The target is Pleckstrin homology-like domain family A member 2.

Target sequence: MKTPGEVLREGELEKRSDSLFQLWKKKRGVLTPDRLSLFPAGAGARPKELRFHSILKVDCVERTGKYVYFTIVTTDRKEIDFRCAGESCWSAAITLALIDFQNRRALQDFRGRQERAAPAPAPPGPRSS

Starting nanobody, numbered sequentially along the chain: EVQLVESGGGLVQPGGSLRLSCAASGFTFSSYYMSWVRQAPGKGLEWVATIKRLGTTTDYVDSVKGRFTISRDNAKKSLYLQMNSLRAEDTAVYYCAKIDIETGGIDSRGQGTLVTVSS

Backbone model:
């Protein structure tokens, strides 16, 4: 349970229903450095959490009329479709946050490998600047 | 322009199998849900099956569950319907349909391929 210390974006977007009905449902999105949280309209329902650890990519699908359509693809091959107002830039914001998350994770993995590698030998002295 | 061309229909005996194909062009195939719909002689259009963009989620009308399998190959821009254990009531013209991303309704369909299930 990582509480966002920083909200990168908050606002409305629509999520496509998973059912055959395929209706677009309004959600309040809250984007943080590690996830996208989707709060349903109305009281009582728990938000859906899309953690970046489980997201493979954000796929921009189409811009038509007043909407931008995009899909979040999970690491277990699920697809979740969204649309938002064109000026809201949700797909770009999520994409940038995901890339930043992946870069931070890659840096942590590199540091972990470096710490398990052989220690530096005794230095002979500097050769260059 | 959107083009959807169905093939694979024909005459088959009850209990037999048939595989329908649909070649798609004129749009980004992998961006859209796709469906098969059918029209039996003298009847209205009936939804048969739908598949999401990646092919991992499908759904079917109850009368064909367990007998029909919808699938897609996005690299080949193709949609398929494997029909097993065919029955006389499956006789219809089968249409490949592109699903409107905004409304969820059919925005394009092909000319259809006839499937006749008869002795």

All structures and binding outcomes here are computed predictions, not laboratory measurements.

Binder G55, in CDR2, only grazes target E79. What does the swap G55Y do?

Result: Affinity is expected to stay about the same, so the starting design remains the parent sequence. Tyrosine lies against target V73, R77 and E79 and makes a backbone hydrogen bond to E79. Binder T56 stops resting on R77, which may cancel the gain.

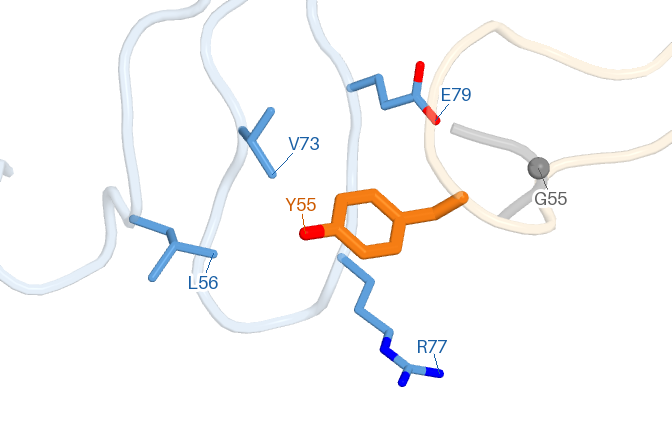
G55Y near target V73, R77 and E79, with the old binder overlaid on the new pose (old residue gray, new orange, target blue). In every panel, a dashed line is a polar contact in that particular model; the description keeps to bonds found in a majority of the models.

Binder L54, in CDR2, leans on target strand residues V73 and E79, its backbone hydrogen-bonded to E79. How does L54H fare?

Result: The swap is expected to reduce affinity and is dropped. The candidate cannot be placed reliably on the target; perhaps polar histidine suits V73 less than leucine does.

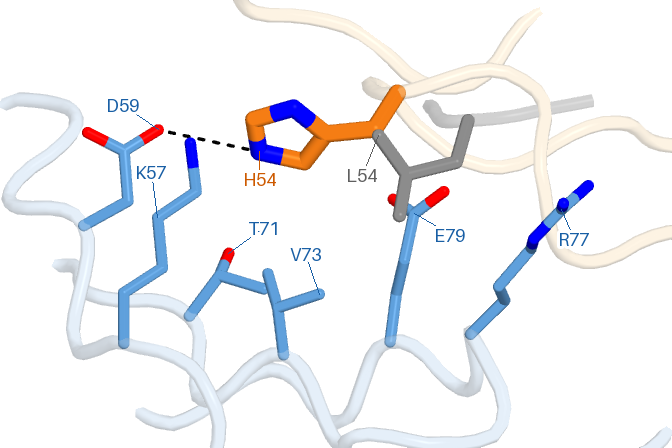
L54H among target K57, D59, V73 and E79.

In CDR2, K52 forms a salt bridge with target D18 and touches E79, while T56 rests on target R77 and bonds to its backbone. What follows from K52R with T56G?

Result: The pair is expected to enhance affinity and enters the parent sequence. R52 keeps lysine's contacts and adds a hydrogen bond to the target E79 backbone, while G56 bonds to E79 through its own backbone. Arginine's extra donors and glycine's flexibility could each contribute.

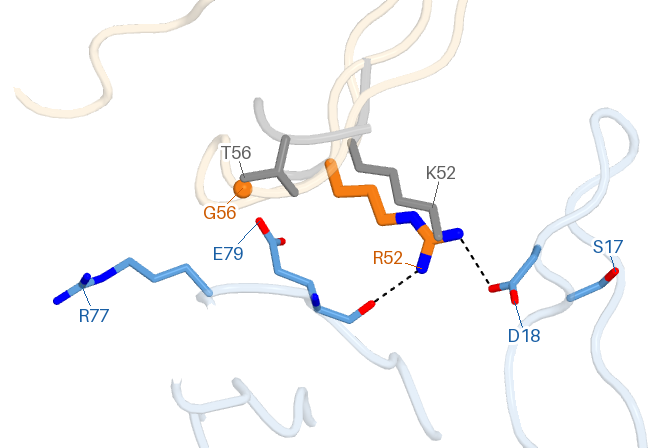
K52R and T56G with target S17, D18, R77 and E79.

The backbone of E102, in CDR3, hydrogen-bonds to target W24. What happens with E102P?

Result: Proline is expected to reduce affinity, so E102 stays. P102 keeps the bond and meets target E62 and Y69, and CDR2 gains bonds to target R77, K78 and E79. However, binder Y33 leaves target R16 and Q22, and binder R53 loses its salt bridge to target D59, losses that probably outweigh the gains.

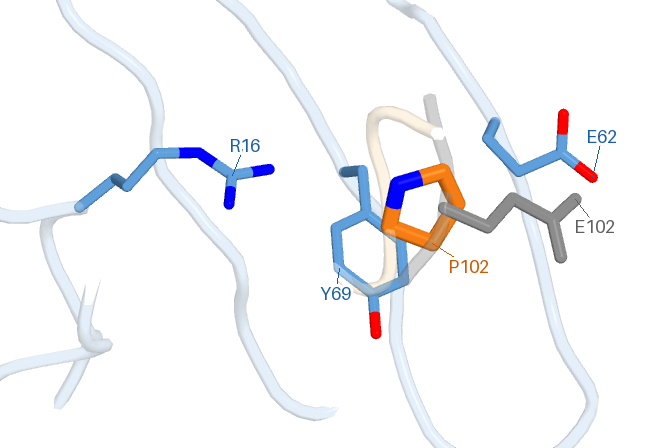
E102P near target R16, E62 and Y69, with the old binder overlaid on the new pose.

In CDR2, T57 bonds to the target E79 backbone and binder D59 has no lasting partner. In CDR3, I101 touches target Y69 and makes a backbone bond to W24. How do T57S, D59F and I101R perform together?

Result: They are expected to enhance affinity, and all are kept. S57 preserves threonine's bond, and F59 covers target loop residues D18, S19, L20 and Q22. R101 retains isoleucine's contacts, adding a salt bridge to target E62 and a backbone bond to R16. Both loop burial and charge pairing plausibly help, though their shares cannot be separated.

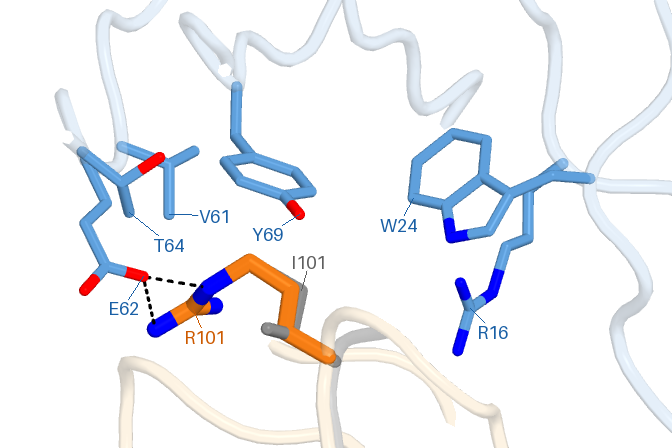
I101R with target R16, W24, E62 and Y69.

In CDR1, S31 skims target V61, while Y33 lies against target R16, Q22 and D81, hydrogen-bonding to D81. The binder's G56 backbone bonds to target K78 and E79. What comes of S31Y, Y33A and G56T?

Result: Predicted affinity is essentially unchanged, and the parent sequence stands. Y31 reaches target V61 and E62, and T56 bonds to target R77 and E79, but A33 makes no consistent contact. Gains and losses may balance.

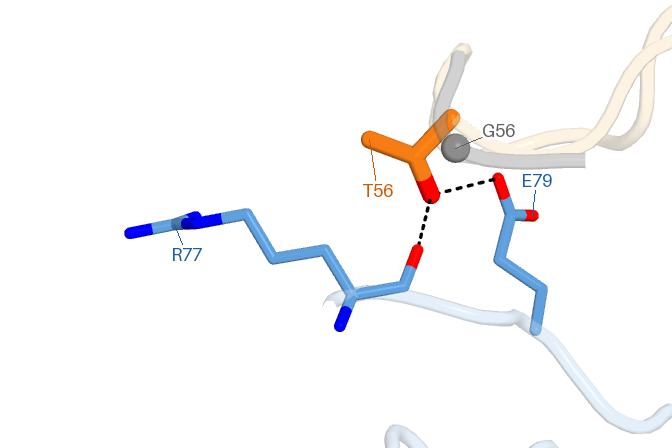
G56T beside target R77 and E79.

Binder F59 covers the target loop around L20, and binder E102 has its backbone bond to target W24. What is the effect of F59D with E102H?

Result: This candidate is expected to reduce affinity and is set aside. H102 adds a hydrogen bond to target Y69, but binder D59 scarcely reaches the loop. Losing the aromatic cover is a likely cause, though histidine may share the blame.

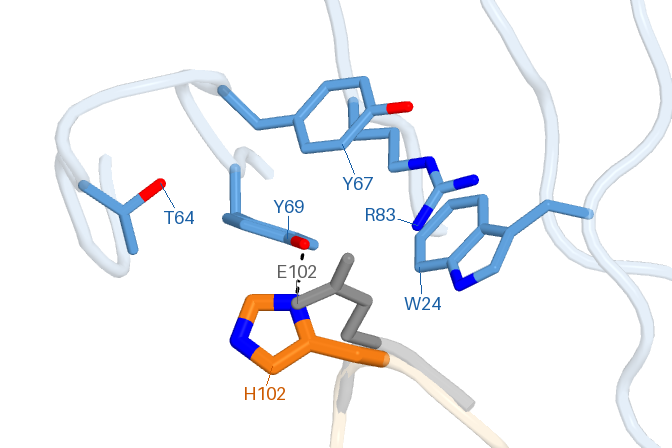
E102H near target W24, Y67, Y69 and R83.

Binder S31 has only a glancing contact with target V61. Does S31G matter?

Result: It is expected to reduce affinity, so serine stays. The local contact remains marginal, but binder W47, T50 and F59 lose touch with target F21, Q22 and D18, respectively. A looser CDR1 might shift how the binder sits.

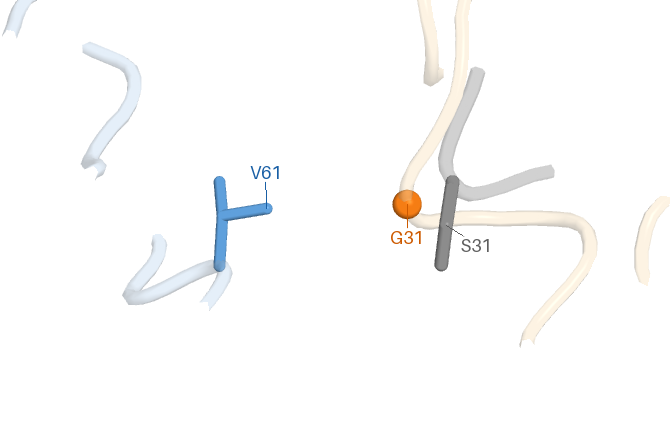
S31G beside target V61.

Binder E102, now next to R101, still bonds through its backbone to target W24. What does E102P do in this setting?

Result: Here it is expected to enhance affinity, and it joins the parent sequence. The W24 bond persists, so contacts do not explain the gain. Proline may stiffen a CDR3 shape that suits the binder only after the swaps at 57, 59 and 101.

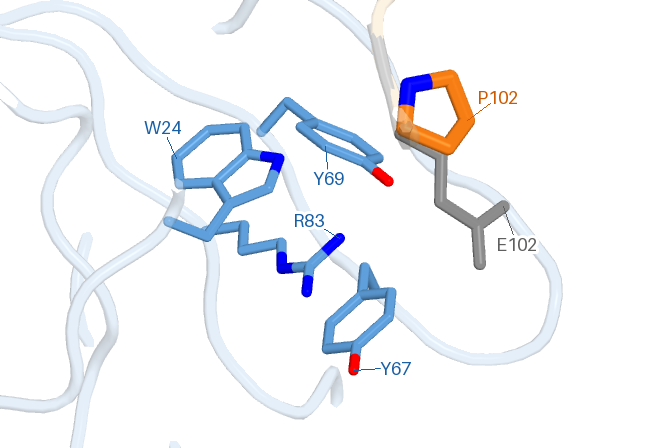
E102P with target W24, Y67, Y69 and R83.

G104, in CDR3, brushes target R16 and F21. How does G104W turn out?

Result: Tryptophan is expected to reduce affinity sharply and is rejected. No dependable binding arrangement emerges. The ring may not fit, or the loop may need glycine's backbone freedom.

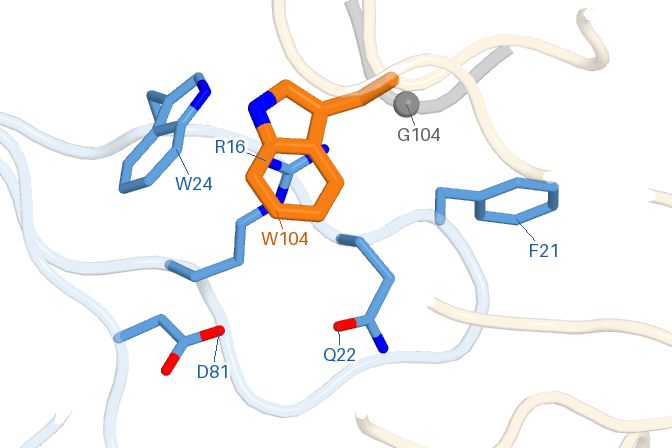
G104W overlaid on the earlier pose, near target R16, F21, Q22 and W24.

Binder Y33 sits against target R16, Q22 and D81, with a hydrogen bond to D81. What about Y33D?

Result: This swap is expected to reduce affinity greatly and is discarded. Aspartate lands near the negative charges of target E79 and D81. Repulsion and lost packing probably outweigh the new salt bridges made by binder R52 and R53.

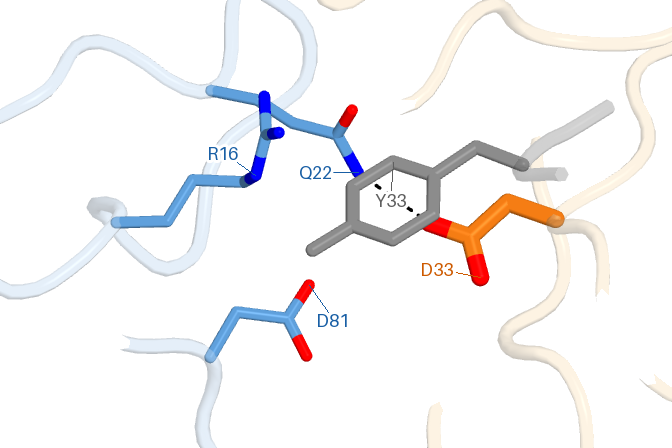
Y33D with target R16, Q22 and D81.

Starting from the same tyrosine and its contacts, what does Y33L do?

Result: Leucine is expected to enhance affinity and is carried forward. It still nestles against target R16 and Q22, while target D81 pairs with binder R52. That bridge also appears in the alanine and aspartate candidates, so leucine's advantage may lie in allowing it while keeping uncharged packing.

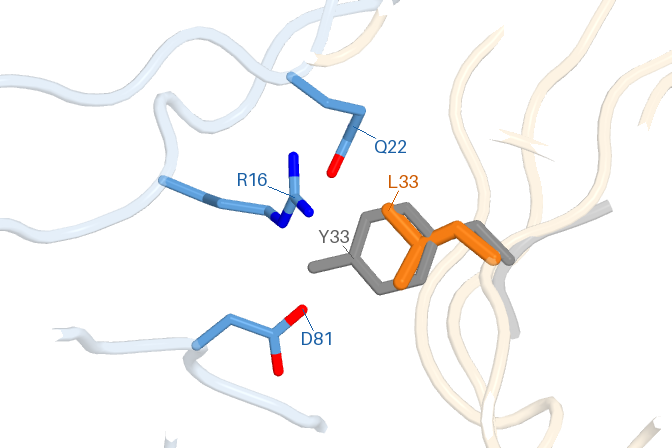
Y33L with target R16, Q22 and D81.

Binder L54 touches target E79 and bonds to it through the backbone. How does L54K compare?

Result: It is expected to reduce affinity steeply, so leucine stays. Lysine pairs with target D59, but binder R53 loses that partner, and the new charge sits near target K57. Competition and repulsion are the likely costs.

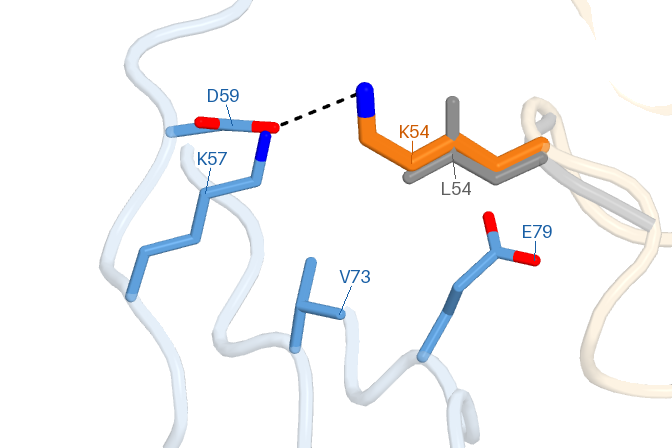
L54K among target K57, D59, V73 and E79.

Binder S57 hydrogen-bonds to target E79 through both backbone and side chain. What changes with S57I?

Result: Isoleucine is expected to reduce affinity and is not kept. It presses against target K78 and E79 without serine's bonds, and binder G56 loses its bond to K78. This strand seems to reward hydrogen bonding over bulk here.

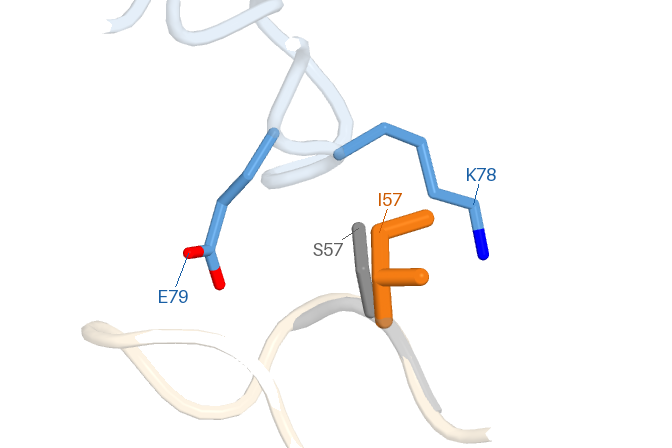
S57I beside target K78 and E79.

D100, in CDR3, makes only faint contact with target R16. Where does D100I lead?

Result: The candidate is expected to reduce affinity severely and is dropped. I100 finds no stable partner, binder R101 leaves target Y69, and binder P102 loses a backbone bond to target R83. Aspartate may shape CDR3 and offset nearby positive charge, since binder R52 now sits close to target R16.

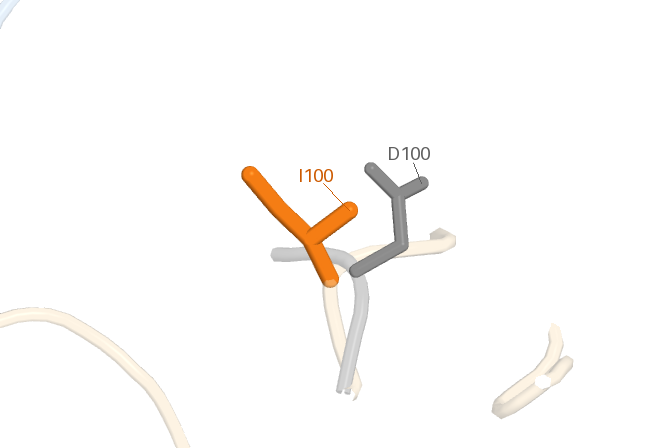
D100I, with no target residue near enough to draw.

Binder L33 touches target R16 and Q22, binder R52 forms salt bridges with target D18 and D81, and binder R53 engages target D59, V61, T71 and E79. What do L33E, R52D and R53Q do together?

Result: They are expected to reduce affinity drastically, leaving the parent sequence as it is. No trustworthy placement is found. Removing arginines and adding acids opposite an acidic surface probably causes repulsion, though no single swap can be blamed.

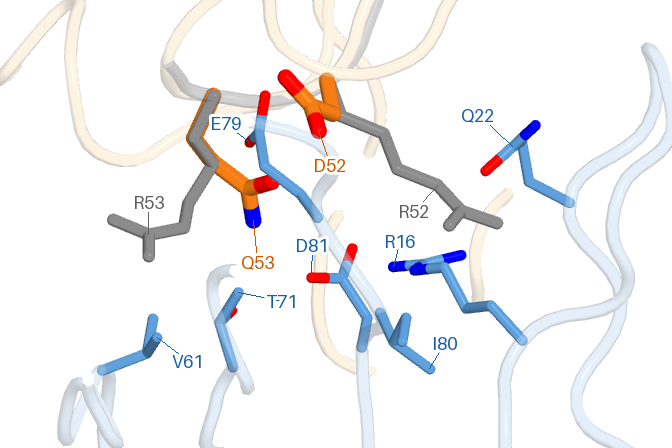
R52D and R53Q overlaid on the earlier pose, near target R16, V61, T71, E79 and D81.

The best design carries Y33L, K52R, T56G, T57S, D59F, I101R and E102P. Together they are expected to enhance affinity greatly over the start, with a confidently modelled interface.

Final sequence: EVQLVESGGGLVQPGGSLRLSCAASGFTFSSYLMSWVRQAPGKGLEWVATIRRLGGSTFYVDSVKGRFTISRDNAKKSLYLQMNSLRAEDTAVYYCAKIDRPTGGIDSRGQGTLVTVSS

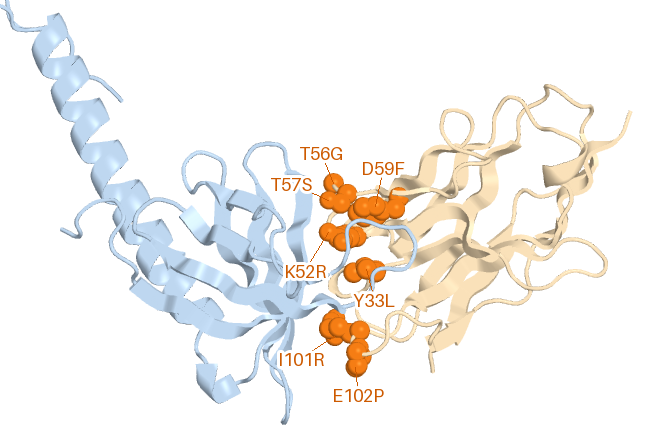
The final complex, with the target pale blue, the binder pale orange and changed side chains as orange spheres.

The predictions favor a binder that meets this target's acids with well-placed arginines: R52 for target D18 and D81, R53 for target D59, and R101 for target E62. They favor hydrophobic side chains around the target loop, with binder L33 against R16 and Q22, framework W47 against L20 and F21, and F59 across the loop. Along target K78 and E79, CDR2 does best with leucine at 54 and small residues at 56 and 57 that preserve backbone hydrogen bonds. Proline at binder 102 helps only in a suitable background.

They disfavor acids at binder 33 and probably 52, histidine or lysine at 54, isoleucine at 57 and glycine at 31. Binder D100 and G104 appear worth preserving, even though they hardly meet the target.